# Varying an antibody against a Ferroglobus DsrE family protein

The target is a DsrE family protein from Ferroglobus: MKNVSVIFHSGSYDRVHHGLSIALSALLMGGKAKLYFTHASLKYVKKGVKPSEKIVVEGDEYYAERYVSSVEEGHVEKLEEMIRYCKEVGAEIYACPASMAMLNISRDELIDEVDEVIGLSDFINRSKDFDLIFI

The starting antibody Fv, numbered sequentially along its heavy (H:) and light (L:) chains: VH: EVQLVQSGAEVKKPGESLRISCKGSGYTPGMDQDTWVRQMPGKGLEWMGRIIPGYSYRNYSPSFQGHVTISADKSISTAYLQWSSLKASDTAMYYCARSKGLFRGGFDYWGQGTLVTVSS VL: DIQMTQSPSSLSASVGDRVTITCRASQSIDDRLNWYQQKPGKAPKLLIYAASNLQSGVPSRFSGSGSGTDFTLTISSLQPEDFATYYCQQYSIVSPITFGQGTKVEIK

Here is the predicted structure of the unmutated complex.
């Protein structure tokens, strides 16, 4: 049984998507997953434009083009759907208040899937005995 | 091109066991989802359950929980539907269906069906 | 569990008619609704996925709309090969998948 805690820092769609894939894999194998959105990743838990409608991929141009094409062709699940799936299978989803303050994001602007706004030390404490992954 | 080929028609008696199969050709690597759908004569489609073999994840319709077992052998791209004890009410057409990707939404590949007849 | 109710159960129509079939979910399913066509003796065929996306190879006279609880399949100009039974289906990875009861489209 695998229990994972993922701290999202990256604003790159493909990195956040892969972190969600790790969490979903753990959940489907009967484990637990905790997701913590910080810094540039907070845009992926804001209400508004769906992530898949404005894909930002960091890396070389060819890779970015291939990745975007793969999402558009349906070979890669949409990021907003991955968040929904994680929540449906039991993920706990948190957001960092310091990052929200830095980006002028209020609690009302977060998607409903976010369970709580908690500080980093609180998240680390809740992640005792979890494998901690930084994305 | 992906094709799903199901095992042949079966005629059985109540209480007997049965396993039917659904073999995929035109292999597509990745997270595939296998589902089974029952259609009783003259009736609509009923979802029975699914398996996502990469995760050993299964869930069943409440109507079939405990009555059937869904399994898969990824090495030969084959899904199975199994009864340990058939009932006359299991007489139906059974379809397997598969989608590309885990959450693509919609089953774009279907087997041609396996007719199971259970009578005393 | 999420119940899917199709309306009507059957309809008669002529070639060239505009046909509308509705599907109602017992609770919100966002856009997680698919439409299938089934002809007698054949496996179902996917027409529409995620409420409004046309599956590859499906004629453009088919369209889907709706979100939340109310969904519609429209055939803009019925063709002879469109006489079939149509099913809606809601999708979830956790909850049981369910189909509507079907809508039979018959030649008038």
């Amino acid at each position: 049984m695998k229990n994972v805690s993922v701290i999202f820092h990256s604003g790159s769609y493909d990195r956040v998507h892969h972190g969600l894939s790790i969490a979903l894999s753990a959940l489907l194998m009967g484990g637990k997953a905790k997701l913590y959105f910080t810094h540039a990743s907070l845009k992926y838990v804001k209400k508004g434009v769906k992530p898949s409608e404005k894909i930002v991929v960091e890396g070389d141009e060819y890779y970015a083009e291939r990745y975007v094409s793969s999402v558009e062709e349906g070979h890669v699940e949409k990021l907003e759907e991955m968040i929904r799936y994680c929540k449906e299978v039991g993920a706990e989803i948190y957001a960092c208040p310091a990052s929200m303050a830095m980006l002028n994001i209020s609690r009302d602007e977060l998607i409903d899937e976010v369970d709580e706004v908690i500080g980093l030390s609180d998240f680390i404490n809740r992640s005792k005995d979890f494998d901690l992954i930084f994305i | 091109e992906v094709q799903l080929v199901q095992s042949g028609a079966e005629v059985k008696k109540p209480g007997e066991s049965l396993r039917i199969s659904c073999k995929g050709s035109g292999y597509t690597p990745g997270m595939d989802q296998d589902t089974w759908v029952r259609q009783m004569p003259g009736k609509g489609l009923e979802w029975m359950g699914r398996i996502i073999p990469g995760y050993s994840y299964r869930n069943y319709s409440p109507s079939f929980q405990g009555h059937v077992t869904i399994s898969a052998d990824k090495s030969i791209s084959t899904a199975y539907l199994q009864w340990s004890s058939l009932k006359a009410s299991d007489t139906a057409m059974y379809y397997c269906a598969r989608s590309k990707g885990l959450f693509r939404g919609g089953f774009d590949y279907w087997g041609q069906g396996t007719l199971v007849t259970v009578s005393s | 569990d999420i119940q899917m109710t199709q309306s009507p159960s059957s309809l008669s129509a002529s070639v060239g008619d505009r046909v509308t079939i509705t599907c109602r979910a017992s609770q919100s399913i966002d856009d997680r609704l698919n439409w299938y066509q089934q002809k007698p003796g054949k496996a179902p065929k996917l027409l529409i996925y995620a409420a409004s996306n046309l599956q590859s190879g499906v004629p453009s006279r088919f369209s889907g709309s709706g979100s939340g609880t109310d969904f519609t399949l429209t055939i803009s100009s019925l063709q002879p090969e469109d006489f079939a039974t149509y099913y809606c289906q809601q999708y979830s990875i956790v909850s049981p998948i369910t189909f509507g009861q079907g809508t039979k489209v018959e030649i008038k």

All structures and binding outcomes here are computed predictions, not measurements.

## H:Leu102Gln/H:Arg104Ser

Does H:Leu102Gln/H:Arg104Ser improve or worsen binding? It is predicted to improve it, and this variant becomes the parent sequence.

Both CDR-H3 positions hydrogen-bond to the target's Glu77 through their backbones, before and after. The gains appear elsewhere: H:Phe103 now packs against target Leu28, and L:Ile93 against target Leu24. The new side chains may let the loop settle closer, though neither mutation can take the credit alone.

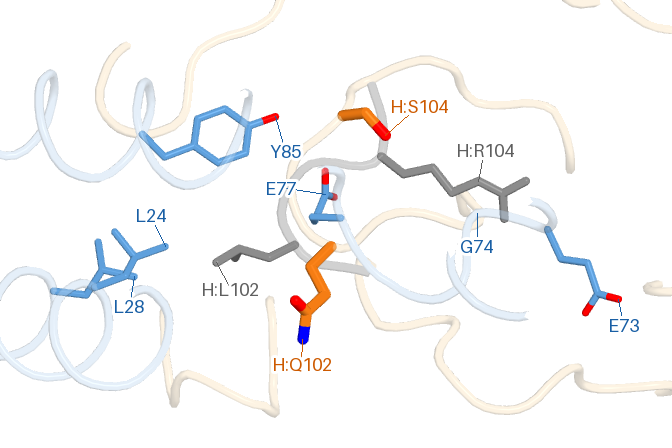
H:Leu102Gln/H:Arg104Ser near target Glu77 and Tyr85, with old side chains gray, new ones orange and target residues blue. These views use one predicted model apiece and draw its polar contacts as dashes; only those that persist from model to model count as bonds in the text.

## H:Ile52Met/H:Asp108Glu

Is H:Ile52Met/H:Asp108Glu worth making? Probably, yes. A gain in binding is predicted, and both mutations join the parent sequence.

Neither original residue touches the target steadily. Now H:Met52 in CDR-H2 packs against target Leu28, and H:Glu108 in CDR-H3 hydrogen-bonds to target His75, so longer reach may help at either site. H:Lys100 also gains a hydrogen bond to the backbone of target Glu73, although some packing elsewhere is lost.

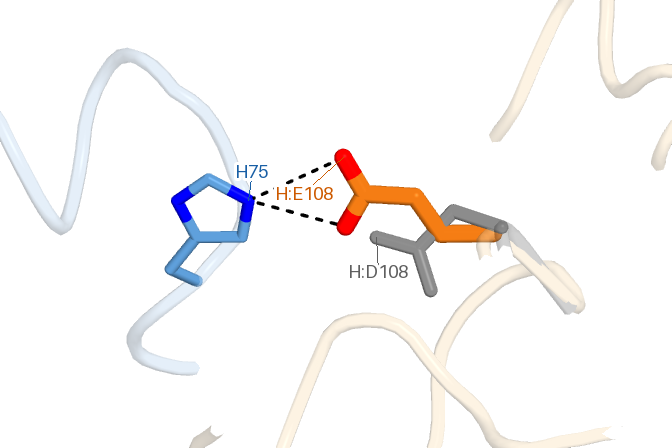
H:Asp108Glu beside target His75, with the old binder laid onto the new pose.

## H:Gly101Asp/H:Phe103Leu

Is H:Gly101Asp/H:Phe103Leu an upgrade over the parent sequence? No, it is predicted to be a large downgrade.

In the parent, H:Phe103 rests against target Ser21, Leu24, Leu28 and Met82, while H:Gly101 only grazes Gly74, His75 and Glu77. The variant cannot be placed reliably, so its contacts are unknown. Leucine may underfill the hydrophobic patch, or aspartate may repel target Glu77.

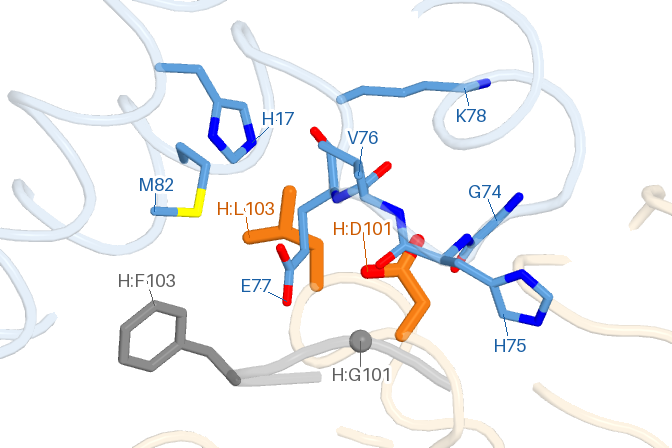
H:Gly101Asp/H:Phe103Leu laid onto the earlier pose, near target His75, Glu77 and Met82.

## L:Tyr49Met

Does L:Tyr49Met leave the target bound more firmly? No, less firmly, according to the prediction.

This framework tyrosine packs against target Glu73 and Gly74 and hydrogen-bonds to the Glu73 backbone. Methionine, lacking both ring and hydroxyl, merely brushes Gly74. The bond from H:Gln102 to target Glu77 also disappears, suggesting that the tyrosine helps position CDR-H3.

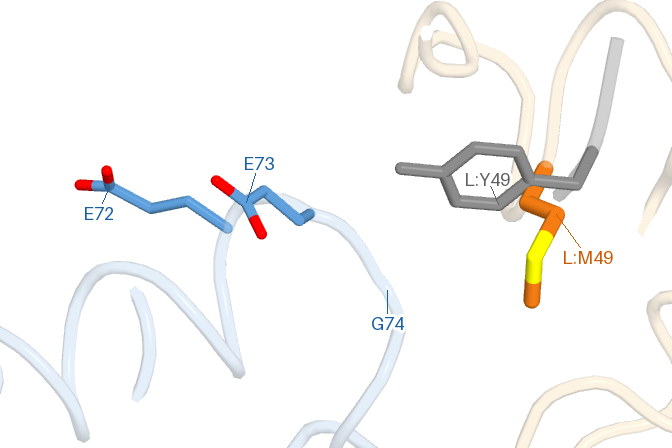
L:Tyr49Met beside target Glu72, Glu73 and Gly74.

## H:Phe103Met/L:Arg32Gln

Does H:Phe103Met/L:Arg32Gln undermine what the parent sequence does well? Yes, predicted binding suffers badly.

No trustworthy pose emerges. Methionine replaces the ring on the target's hydrophobic patch with a flexible chain. In CDR-L1, L:Arg32 packs against target Tyr85 and forms a salt bridge with Glu88, which neutral glutamine cannot make. Either change could be responsible.

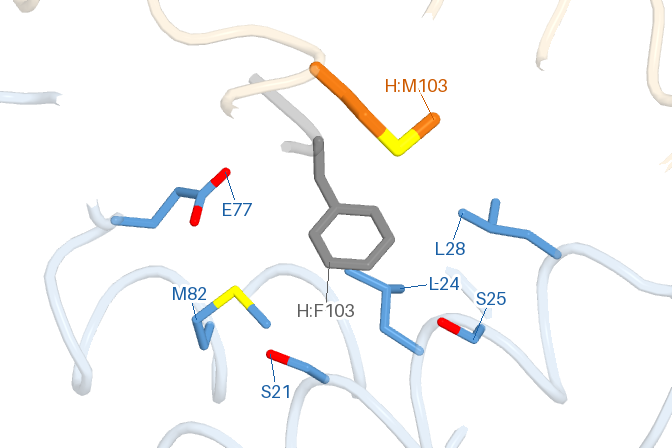
H:Phe103Met laid onto the earlier pose, among target Ser21, Leu24, Leu28 and Met82.

## H:Lys100Arg/H:Gly101Lys

With H:Lys100Arg/H:Gly101Lys swapped in, does the binder hold on any differently? Yes, its modelled hold weakens.

H:Lys100 packs against target Gly74 and His75 and bonds to the Glu73 backbone. Arginine instead bonds to and packs against His75, while the new H:Lys101 lies against Gly74 and Glu77. The light chain gains polar contacts, but H:Glu108 loses its bond to target His75 and H:Ser104 its bond to Tyr85. The added bulk may crowd the loop.

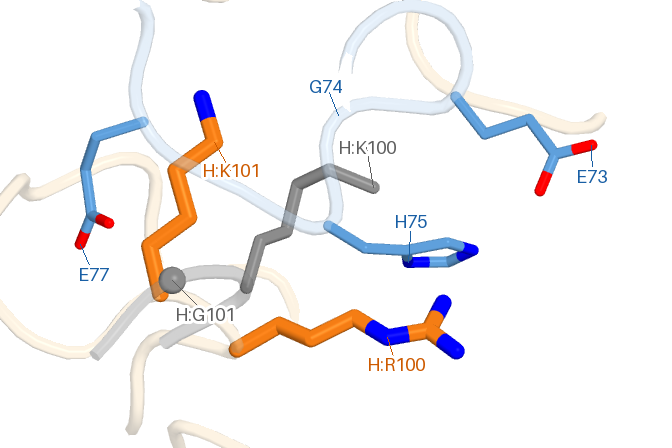
H:Lys100Arg/H:Gly101Lys beside target Glu73, Gly74, His75 and Glu77.

## L:Arg32Lys

Will L:Arg32Lys help or hurt binding? It is predicted to hurt it greatly.

Lysine keeps the salt bridge to target Glu88 and no longer sits close to the like-charged Arg84, but it loses the packing against Tyr85. Charge alone seems insufficient here. Arginine's flat guanidinium group probably suits the neighbouring aromatic ring better.

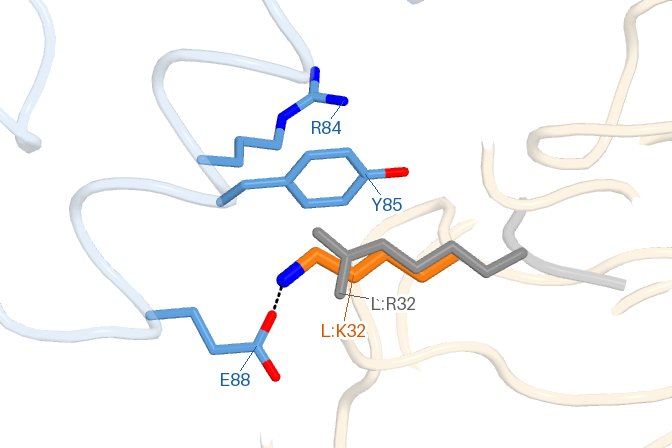
L:Arg32Lys beside target Arg84, Tyr85 and Glu88.

## H:Ser104Arg

Is H:Ser104Arg worth a try? Probably not, as binding is predicted to fall sharply.

In the current parent, the serine packs against target Tyr85 and hydrogen-bonds to it. Restoring the original arginine keeps the backbone bond to Glu77 but trades Tyr85 for Gly74, and H:Lys100 loses its hold on target Glu73 and Gly74. Arginine appears to intrude on its neighbour's site, which suggests that serine contributed to the first variant's gain.

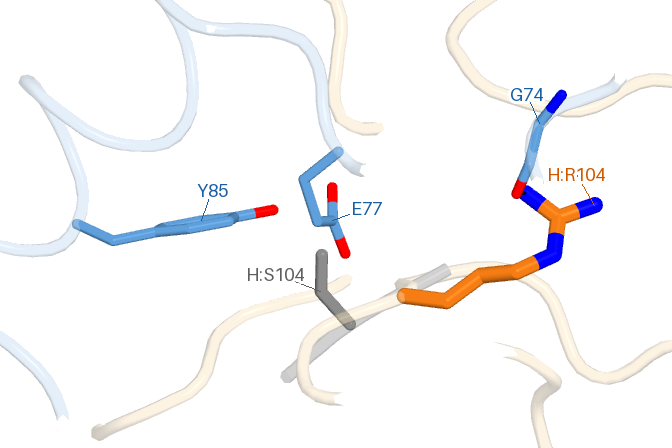
H:Ser104Arg among target Gly74, Glu77 and Tyr85.

## H:Pro29Gly

Is H:Pro29Gly a step up from the parent sequence? No, the prediction is a step down.

This CDR-H1 proline packs against target His75, whereas glycine makes no steady contact. H:Gln102 also loses its bond to target Glu77, and H:Ser104 leaves Tyr85. Proline offers both a small nonpolar surface and a stiff backbone, and either may matter.

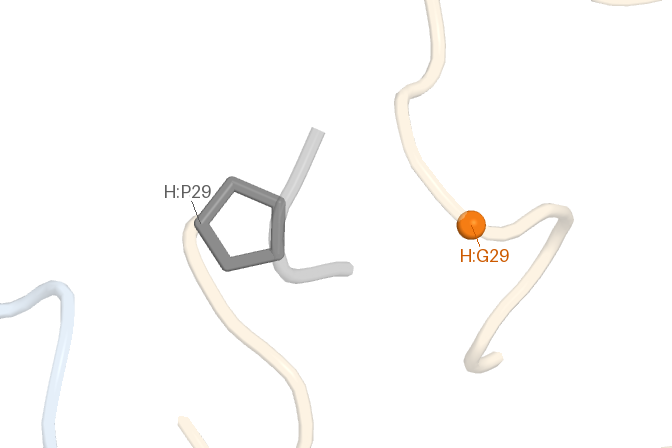
H:Pro29Gly, with the old binder laid onto the new pose and no target residue close enough to draw.

## H:Gly101His

Is the target held more tightly with H:Gly101His? No, it is expected to be held far less tightly.

Where glycine makes only glancing contact, histidine packs against target His75 and bonds to its backbone. Yet H:Pro29 loses His75, and H:Lys100 loses Glu73 and Gly74. The ring seems to win its contacts by displacing more useful ones.

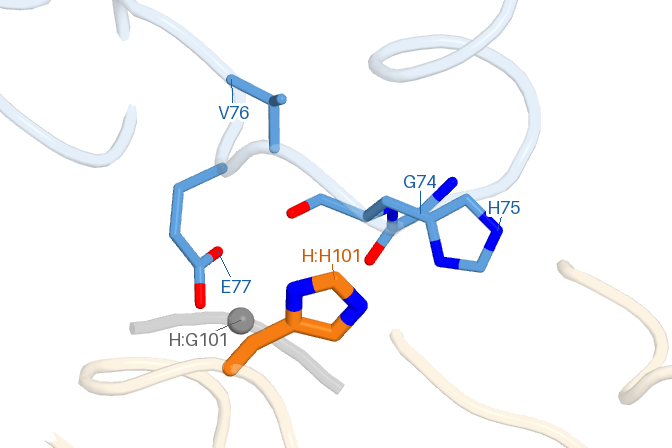
H:Gly101His beside target Gly74, His75, Val76 and Glu77.

## H:Glu108Gln

Does H:Glu108Gln erode the parent sequence's grip? Yes, binding is predicted to weaken.

Glutamate's hydrogen bond to target His75 gives way to a faint touch, and H:Lys100 stops packing against that histidine. Because glutamine is nearly the same size, the charged carboxylate, a stronger hydrogen-bond acceptor, is probably what counts.

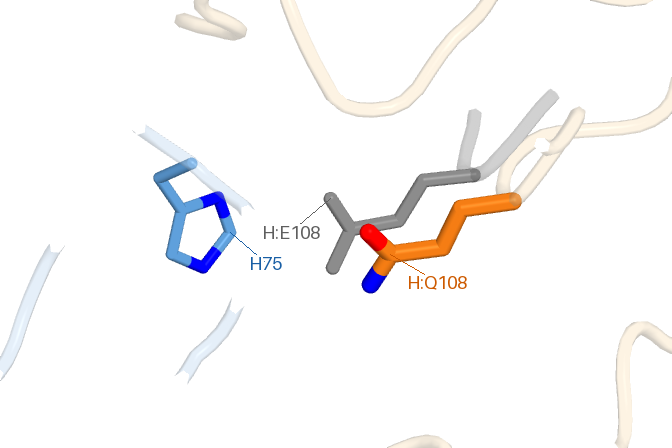
H:Glu108Gln beside target His75.

## H:Lys100Ser

Does swapping in H:Lys100Ser change the hold on the target? Yes, the predicted hold is much weaker.

Serine retains none of lysine's contacts with target Glu73, Gly74 and His75, presumably because it is too short. The losses spread to H:Pro29 on target His75 and H:Tyr55 on Ser25, and new contacts elsewhere do not compensate.

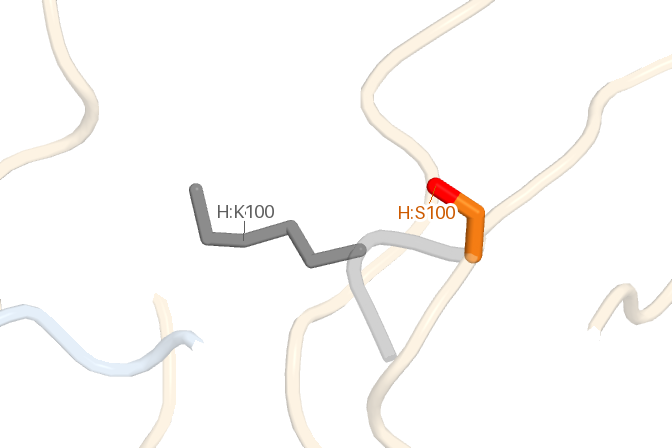
H:Lys100Ser, with the old binder laid onto the new pose and no target residue within drawing range.

## H:Pro29Ser/H:Lys100Ile

How does H:Pro29Ser/H:Lys100Ile compare with the parent sequence? It is predicted to bind much more weakly.

Both original residues touch target His75, and neither replacement contacts the target steadily. Isoleucine also cannot donate lysine's side-chain hydrogen bond. H:Phe103 slips from target Ser21 and Met82 toward Tyr85. The blame cannot be divided, though single mutations at both positions also fare poorly.

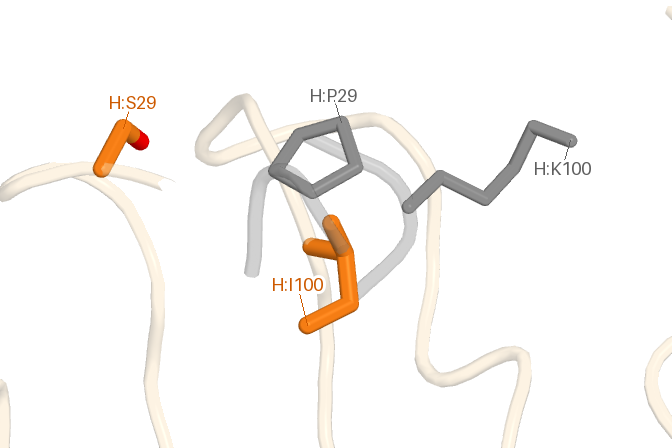
H:Pro29Ser/H:Lys100Ile, with the old binder laid onto the new pose and no target residue near enough to show.

## H:Gly54Trp/H:Glu108Thr

Would H:Gly54Trp/H:Glu108Thr pay off? Probably not, since a steep drop in binding is predicted.

H:Gly54 in CDR-H2 just brushes target Met29, and tryptophan finds no steady contact despite its size. Short, neutral threonine loses glutamate's bond to target His75. H:Ser104 and L:Tyr49 also lose their bonds to target Tyr85 and Glu73, respectively. The contacts do not reveal how much harm the tryptophan does.

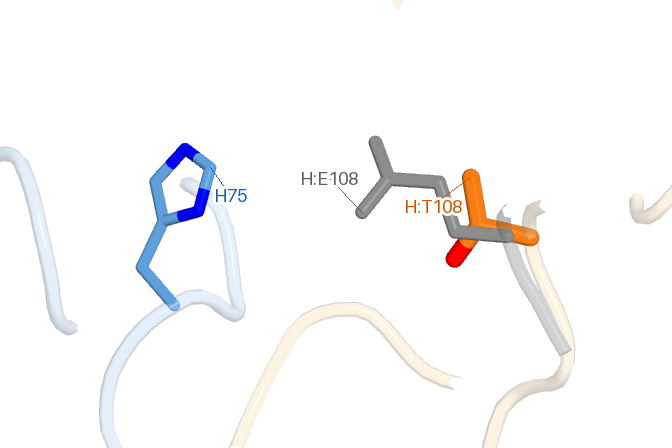
H:Glu108Thr beside target His75.

## H:Glu108Gly

Does H:Glu108Gly upgrade the parent sequence? No, it is a predicted downgrade.

Removing the side chain removes the bond to target His75, and both H:Pro29 and H:Lys100 stop packing there. Glutamate may hold the histidine where these partners can reach it.

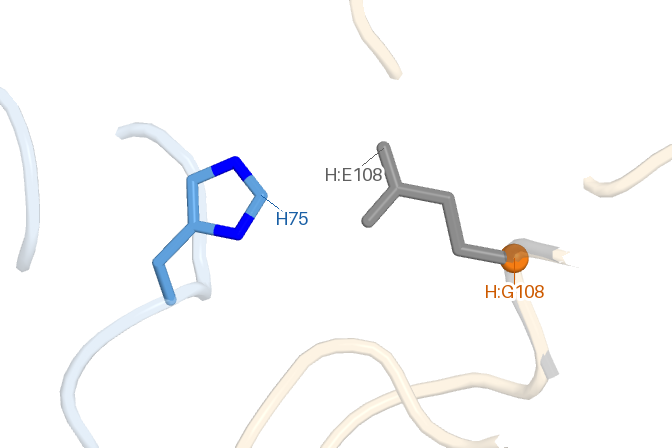
H:Glu108Gly beside target His75.

## H:Gly101Ser

Does H:Gly101Ser bind the target more firmly than the parent sequence does? Yes, more firmly in the prediction, and it becomes the new parent.

Serine turns glycine's glancing touches into packing against target His75 and Glu77, and adds a hydrogen bond to Glu77. Unlike histidine, it appears small enough to leave its neighbours in place.

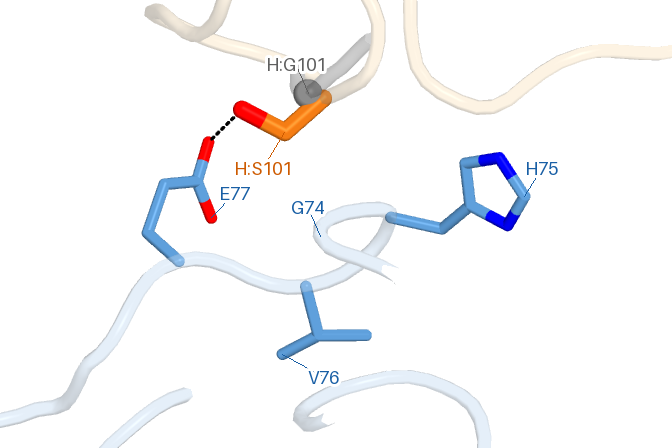
H:Gly101Ser beside target Gly74, His75, Val76 and Glu77.

## What the target wants from a binder

The best design carries H:Ile52Met/H:Gly101Ser/H:Leu102Gln/H:Arg104Ser/H:Asp108Glu. It is predicted to bind far better than the start, with a confidently modelled interface.

Its sequence is: VH: EVQLVQSGAEVKKPGESLRISCKGSGYTPGMDQDTWVRQMPGKGLEWMGRIMPGYSYRNYSPSFQGHVTISADKSISTAYLQWSSLKASDTAMYYCARSKSQFSGGFEYWGQGTLVTVSS VL: DIQMTQSPSSLSASVGDRVTITCRASQSIDDRLNWYQQKPGKAPKLLIYAASNLQSGVPSRFSGSGSGTDFTLTISSLQPEDFATYYCQQYSIVSPITFGQGTKVEIK

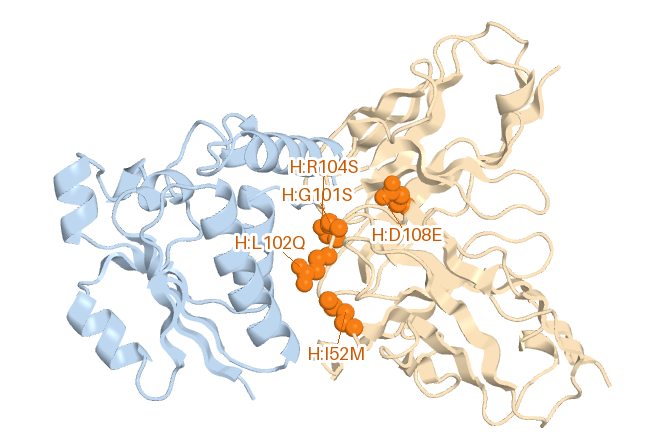
The final complex, with the target pale blue, the binder pale orange and side chains that differ from the start as orange spheres.

Along the target loop from Gly74 to Glu77 and the adjoining Glu73, the predictions favor precisely sized partners. These are a long, positive lysine at H:100, a glutamate at H:108, a proline at H:29 and a tyrosine at L:49. Small hydroxyl side chains suit H:101, which bonds to target Glu77, and H:104, which bonds to Tyr85. The backbones of H:Gln102 and H:Phe103 also engage Glu77.

On the target's helices, the favored design covers the patch around Leu24 and Leu28 with H:Phe103, H:Met52, H:Tyr55, H:Tyr57 and L:Ile93, although none of these is tested alone. Arginine is preferred at L:32, where it packs against target Tyr85 and pairs with Glu81 and Glu88.

The predictions argue against bulk at H:101 or H:104, shortening H:Lys100, neutralizing H:Glu108 and treating lysine as a substitute for L:Arg32. They favor a new contact when it leaves the surrounding ones intact.